# Fitting a minibinder to the strands of the ATP synthase epsilon chain

An exposed β-sheet poses an awkward chemical problem: a binder has to cover nonpolar side chains without stranding the polar groups among them. The site here, on the ATP synthase epsilon chain from an unclassified Actinomycetales bacterium, mixed valine, leucine and phenylalanine with hydroxyls, carboxylates and loop backbone.

Target sequence: MAGKTLRVDVVSPTGVVWSGEASQVTVPSEAGSLGVLPGREPVLAVLKEGDVRVFAGGGSQDLPISGGFVSVDDDVVTVVTSDPTTLAEFAADQAAATEEA

Starting binder, 81 residues: SLYTLYLITEDGEEIKIRPVDEEELEEVLEKLGAKPVDVEEKDGEKRAYFYIVQDDGSVLLFEIIFKNNKAYLRFFPPLSQ

This is the structural model for those sequences.
């Protein structure tokens, strides 16, 4: 059975902020929430402020973005966002939680 | 013509995004609200400069560098005070 996954990258001017595989991604497109599953036709769309929701490992994770655009092609989802500070704060919070554990 | 679009990070890393043609790129720029500033052409490179006024009134300045069949998107840092 071919794996039904997406390769997801969330990138900003400071670099790759998140990278992984997902079974589904939902992005906040200007036209409304846009769902992406493996096999979706190519999409290049502008995103508004909101959450990128990544479904992996039987759960989901929300990644806030300030806007930007998304590229979907050949099961590769690339979100380009211009506000890395929000994602950096999220990563720092996760690192702090790991340190406490 | 068809370009491969990349993002250039602040540390100079080139992250491949996707193939685009000029019409697709122009449509995305228009939907992002990007306003043209200037175009430079030198030594076979074209650099187009744009800005976006964000919802909070801040200005995001960037360029697209066209070289051969590649287009490189590079954001400028915010002005410090």

The structures and binding outcomes that follow were all predicted, and none was measured. A script edited the binder, and each variant was compared with the template, meaning the best design up to that point.

## 1. E10->P/I17->V

The E10->P/I17->V change was predicted to hurt binding. Binder E10, in a loop, had made a backbone hydrogen bond with target P13, while I17 on strand 2 rested against target F69 and T78. Proline has no amide hydrogen and valine has less reach, so either could have mattered. The variant had no reliable pose, and the starting design remained the template.

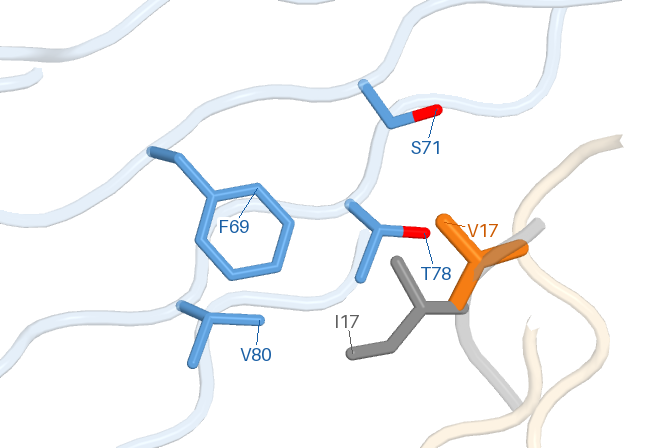
I17->V near target F69 and T78, with the old side chain gray, the new one orange and target residues blue. Each close-up shows one of several predicted models, with close polar atoms joined by dashes; the discussion ignores those that don't recur across predictions.

## 2. L7->F/E41->F

L7->F/E41->F was predicted to make a tighter binder, and this variant became the template. On strand 1, leucine had covered target V11 and S12; phenylalanine also reached target P13 and V80. Binder F75 picked up target S82, while L73 let go of target F69. Position 41 made no lasting contact either way, so the broader nonpolar cover at 7 was the plausible cause, though it was not isolated.

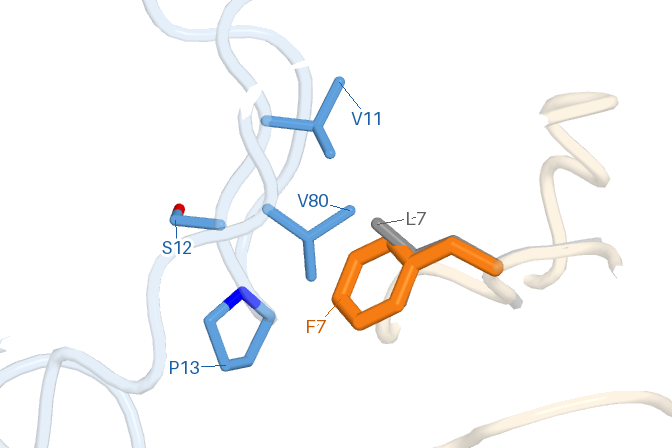
L7->F beside target V11, S12, P13 and V80, with the old binder laid onto the new pose.

## 3. I17->E/K31->Q

The predicted effect of I17->E/K31->Q was much weaker binding, and the variant was dropped. Binder I17 had lain against target F69 and T78, and K31, on helix 1, against target V46. No dependable pose emerged. I suspect the cost of burying a carboxylate beside an aromatic ring, although the glutamine may have contributed.

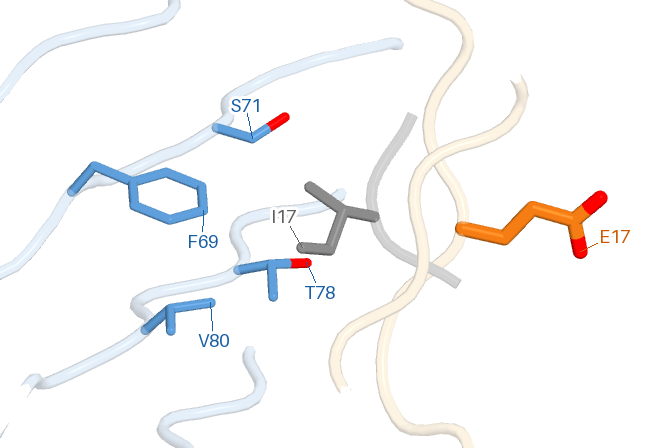
I17->E near target F69 and T78, with the variant laid onto the earlier design's pose.

## 4. L5->E/F7->Y

The L5->E/F7->Y change hurt predicted binding badly and was not kept. Binder L5 had only grazed target F69, whereas F7 covered target V11, S12, P13 and V80. Both edits brought polar groups toward a largely nonpolar surface, a possible reason why the variant could not be placed with confidence.

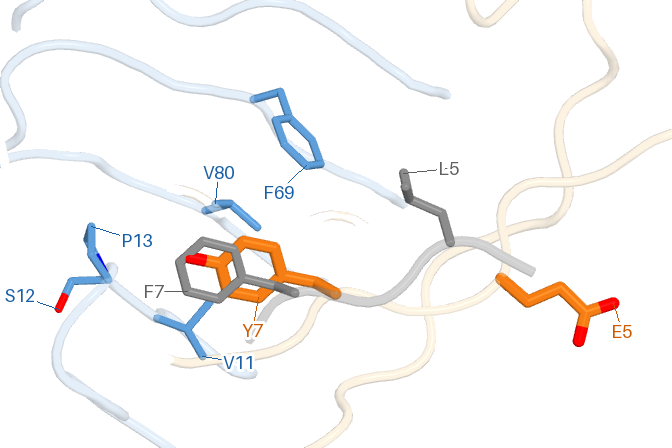
F7->Y and L5->E with target V11, S12, P13, F69 and V80.

## 5. F7->Y

F7->Y alone was expected to make a looser binder, so phenylalanine stayed. Tyrosine held on to target V11, S12 and V80 and hydrogen-bonded to the S12 backbone, but it lost target P13, and binder F75 lost target S82. The new bond apparently did not repay the lost packing. The setback was smaller than in variant 4, suggesting that L5->E had carried its own cost.

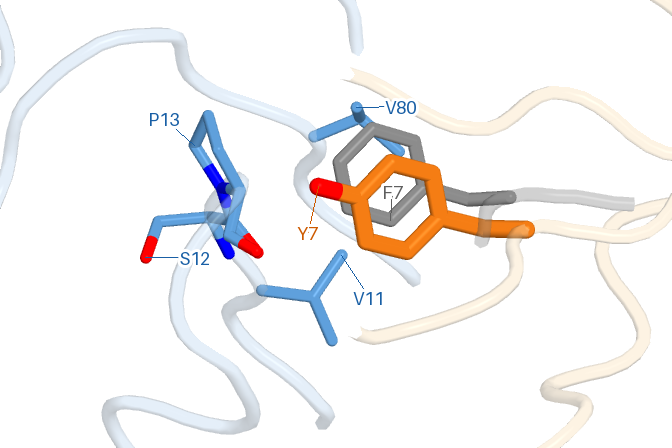
F7->Y among target V11, S12, P13 and V80.

## 6. F7->Y/I15->W

The computed effect of F7->Y/I15->W was far weaker binding, and the template stood. Binder I15, on strand 2, had shared target V11 with F7. The variant gave no trustworthy pose. Since tyrosine alone had done less harm, tryptophan probably added to the damage, perhaps by crowding two large rings around one valine.

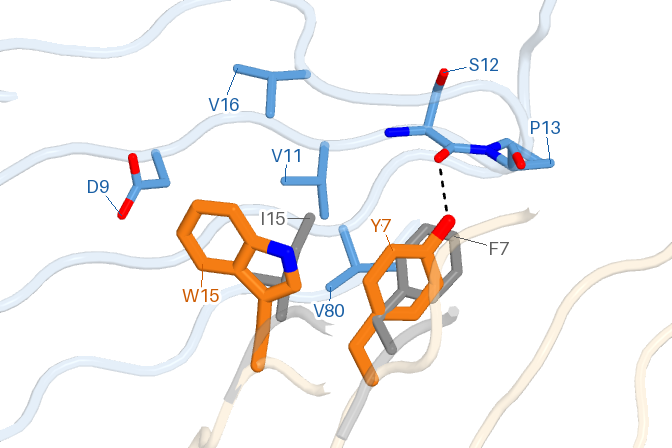
F7->Y and I15->W near target V11, S12, P13 and V16.

## 7. R18->S/F76->S

The R18->S/F76->S change hurt binding in the prediction and was discarded. From strand 2, binder R18 had hydrogen-bonded to the backbone of target V43 and lain along target L44 and S71. Serine only brushed L44, S71 and D73 of the target. Loop position 76 had no persistent contact before or after, so losing arginine's reach was the readier explanation.

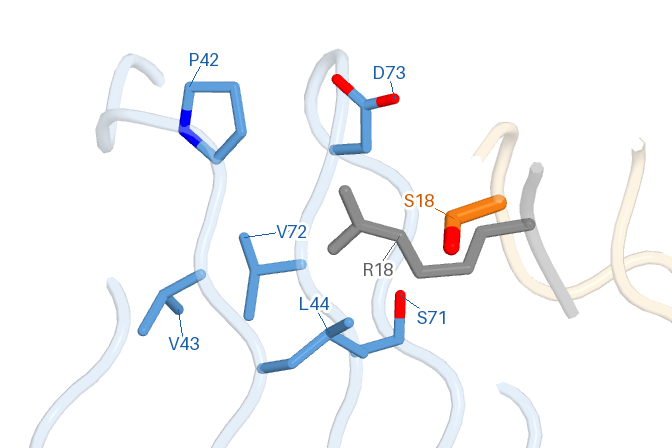
R18->S facing target V43, L44, S71 and D73.

## 8. V28->L

V28->L was predicted to make the binder tighter and was carried forward. From helix 1, valine had touched target L44; the longer leucine spanned both L44 and F69. Binder Q54 also gained a hydrogen bond to target S82. The edit stood alone, and the simplest reading was that an extra carbon filled out the hydrophobic contact.

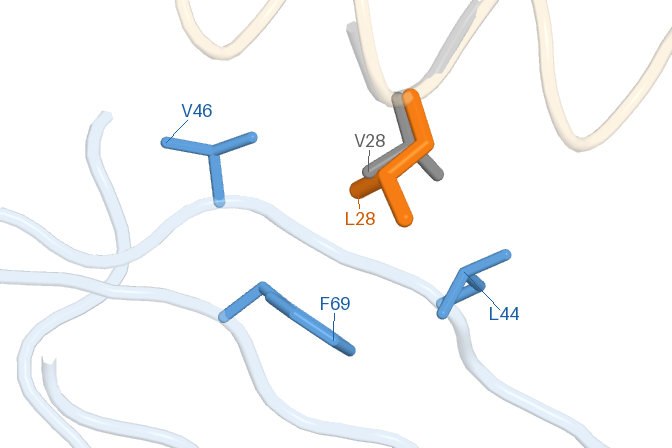
V28->L beside target L44, V46 and F69.

## 9. D11->S/I52->V

The predicted effect of D11->S/I52->V was neither stronger nor weaker binding. Neither binder position, 11 in a loop or 52 on strand 4, engaged the target consistently before or after, which fitted the indifference. The template was unchanged.

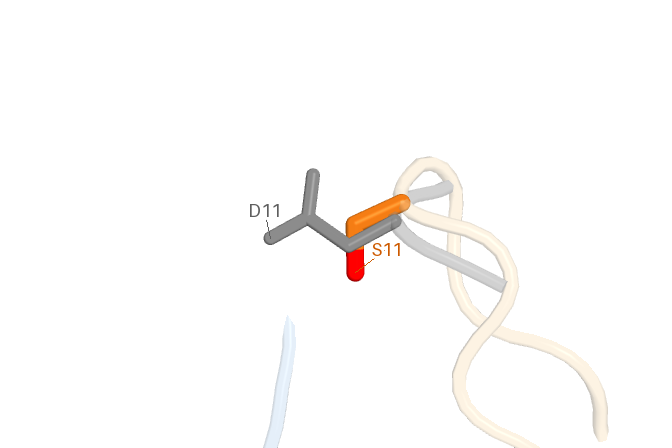
D11->S, with no target residue near enough to be drawn.

## 10. L73->M

The L73->M change was predicted to be neutral and was not adopted. On strand 6, leucine had no stable target contact in this template, while the flexible methionine reached target F69. That contact brought no evident benefit, perhaps because binder I17, L28 and L32 already covered the ring.

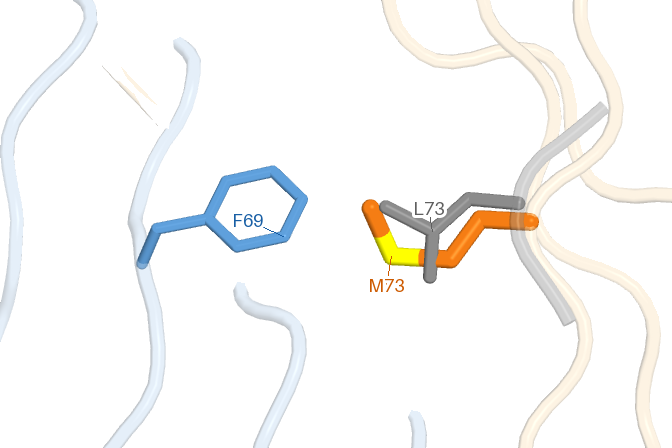
L73->M next to target F69.

## 11. V20->R/L32->W

V20->R/L32->W was modelled as a much looser binder and was set aside. Binder V20 had skimmed target L44, a contact that arginine did not keep. On helix 1, tryptophan retained leucine's contacts with target V46 and F69 and added G68. Elsewhere, however, binder E10 lost its backbone bond to target P13, and R18 came off target L44 and S71. The bulky ring may have shifted the binder, though the new charge could also have been responsible.

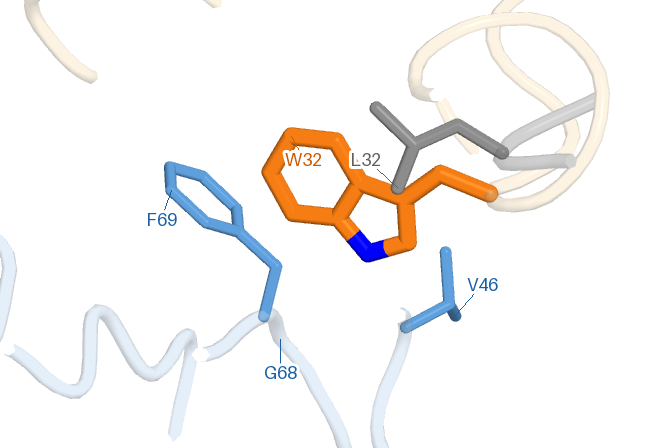
L32->W against target V46, G68 and F69.

## 12. E10->D/L32->M

The predicted effect of E10->D/L32->M was stronger binding, and both edits entered the template. Aspartate preserved the loop's backbone bond and packing with target P13 while giving up target T14. Methionine touched target V46 and F69, as leucine had. These contacts did not explain the gain, and neither edit could claim it alone.

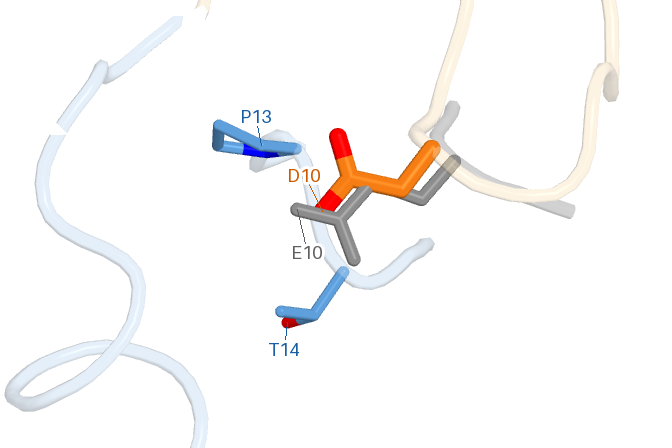
E10->D beside target P13 and T14.

## 13. P19->N

The P19->N change was neutral for predicted binding, so proline stayed. On strand 2, it had made only glancing contact with target D73, which asparagine lost, while binder I17 gained target V80. Position 19 seemed peripheral to the interface.

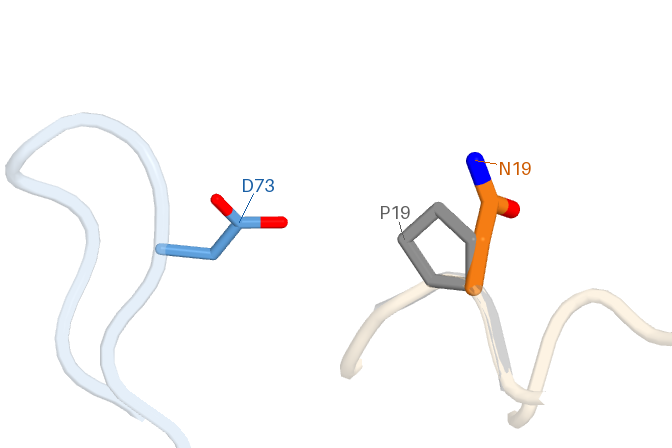
P19->N near target D73.

## 14. E24->V/M32->Y

E24->V/M32->Y was predicted to loosen binding and was not kept. At 24 on helix 1, valine reached target L44 no better than glutamate had. Tyrosine retained target V46 and gained packing and a backbone hydrogen bond at target G68, but gave up target F69. Binder D55 also came close to target E49, pairing like charges. Lost cover or repulsion could each have outweighed the new bond.

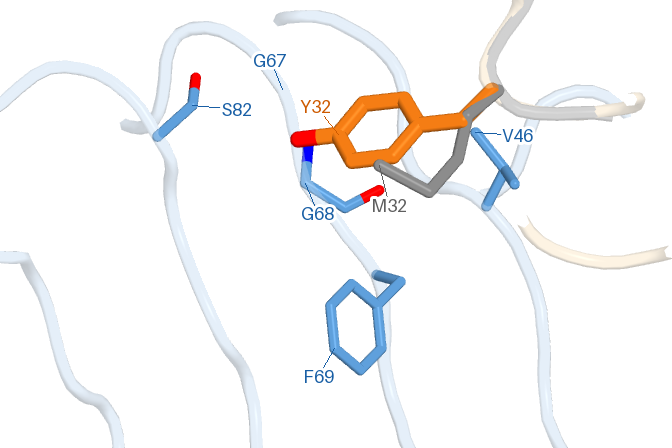
M32->Y near target V46, G68 and F69.

## 15. E24->M/Q54->K

The computed effect of E24->M/Q54->K was stronger binding, and the variant became the template. Methionine settled onto target L44, which glutamate had scarcely reached. On strand 4, glutamine had by now only brushed target S66 and S82, whereas lysine formed a salt bridge with target D83. Binder R18 left target L44 and gained a hydrogen bond to the target V72 backbone. Both edits suited their surroundings, and their shares could not be separated.

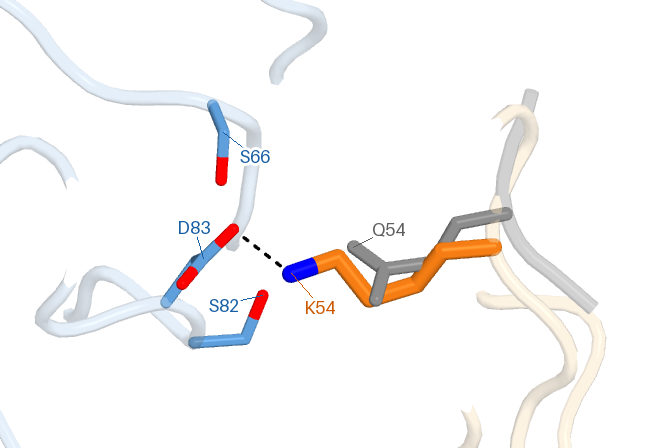
Q54->K with target S66, S82 and D83.

## 16. I17->V

The I17->V change was predicted to be neutral, and isoleucine was retained. Valine kept target T78 but lost target F69, as did binder L73. A smaller nonpolar residue was apparently tolerable here, perhaps because helix 1 also covered that ring.

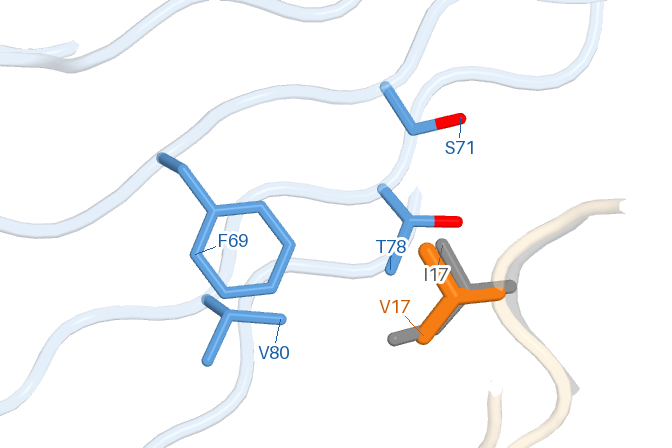
I17->V near target F69, S71, T78 and V80.

## 17. K31->E

K31->E was expected to make the binder neither tighter nor looser and was not carried forward. Lysine had lightly touched target E30 and V46. Glutamate rested on V46, while binder M32 lost target F69. Tolerance of a charge reversal suggested that position 31 supplied no important electrostatic interaction.

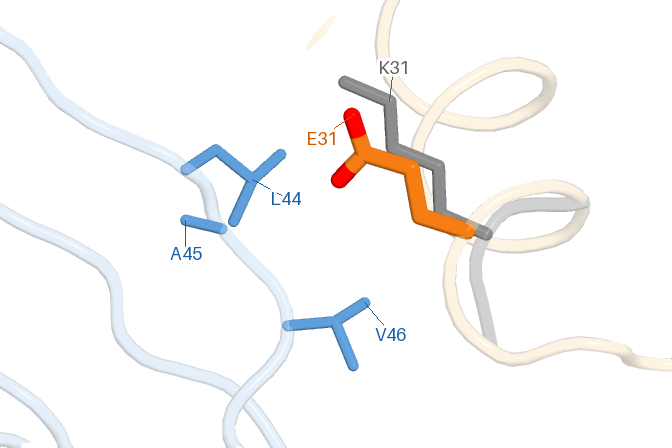
K31->E beside target L44, A45 and V46.

## 18. D10->P/I17->V

The predicted effect of D10->P/I17->V was weaker binding, and the template stood. Proline lost the backbone bond to target P13 and lay on target T14 and G15 instead; valine again kept only target T78. Binder F7 slipped off target S12 and P13, and I15 off target V11. New contacts from binder R18, K54 and F75 evidently did not compensate. Because I17->V alone had been neutral, proline was the probable cause, consistent with variant 1.

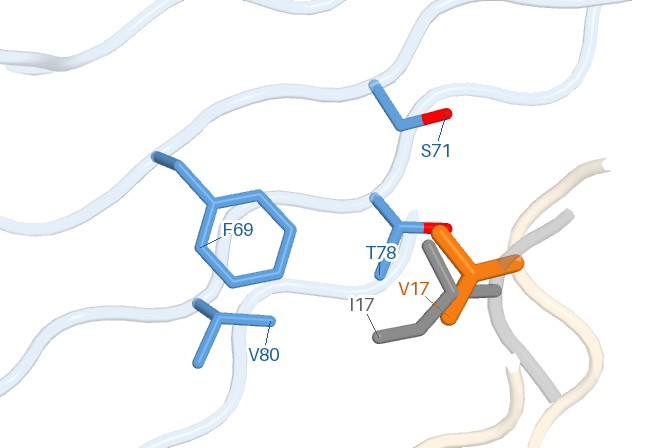
I17->V with target F69, S71, T78 and V80.

## 19. E13->R/K31->E

The E13->R/K31->E change was neutral for modelled binding and was not adopted. On strand 2, arginine merely grazed target V16, as glutamate had, and binder E31 again rested on target V46. Neither position appeared sensitive to the sign of its charge.

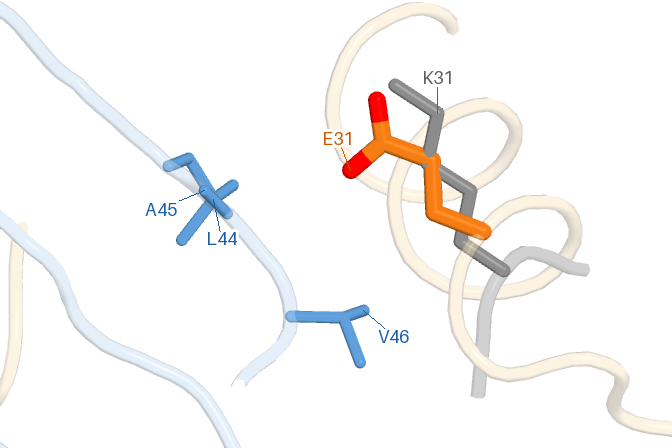
K31->E near target L44, A45 and V46.

## The final design

The best design was variant 15, carrying L7->F/E10->D/E24->M/V28->L/L32->M/E41->F/Q54->K. It was predicted to bind far better than the start, with a confidently modelled interface.

Final sequence: SLYTLYFITDDGEEIKIRPVDEEMLEELLEKMGAKPVDVEFKDGEKRAYFYIVKDDGSVLLFEIIFKNNKAYLRFFPPLSQ

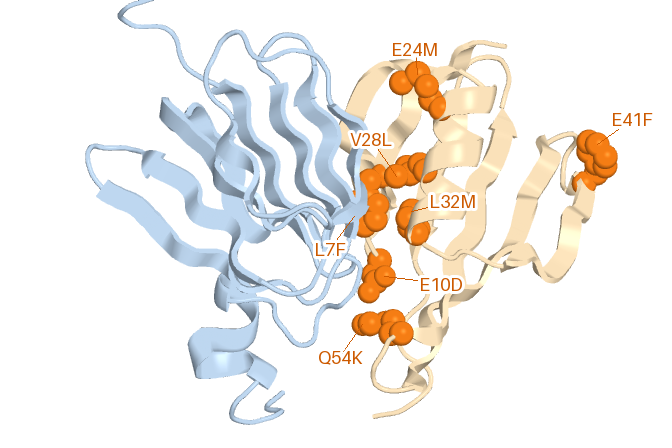
The final complex, with the target pale blue, the binder pale orange and side chains that differ from the start as orange spheres.

## What this target wants

The predictions favored nonpolar cover of two patches. At target V11, S12, P13 and V80, phenylalanine at binder position 7 did better than tyrosine, with I15 and F75 alongside. At target L44 and F69, they favored aliphatic or methionine side chains: M24, L28, M32 and isoleucine or valine at 17. Leucine at 28 had the cleanest support, having been tested alone.

Around these patches, the favored design used a backbone hydrogen bond from position 10 to target P13, a long arginine at 18 reaching the backbone of target V43 and V72, and a lysine at 54 paired with target D83.

The predictions disfavored tyrosine at 7 and, with less certainty because the edits came in pairs, proline at 10, acids at 5 or 17, serine at 18, arginine at 20 and large aromatics at 15 or 32. Above all, they argued against giving up nonpolar packing for an extra hydrogen bond.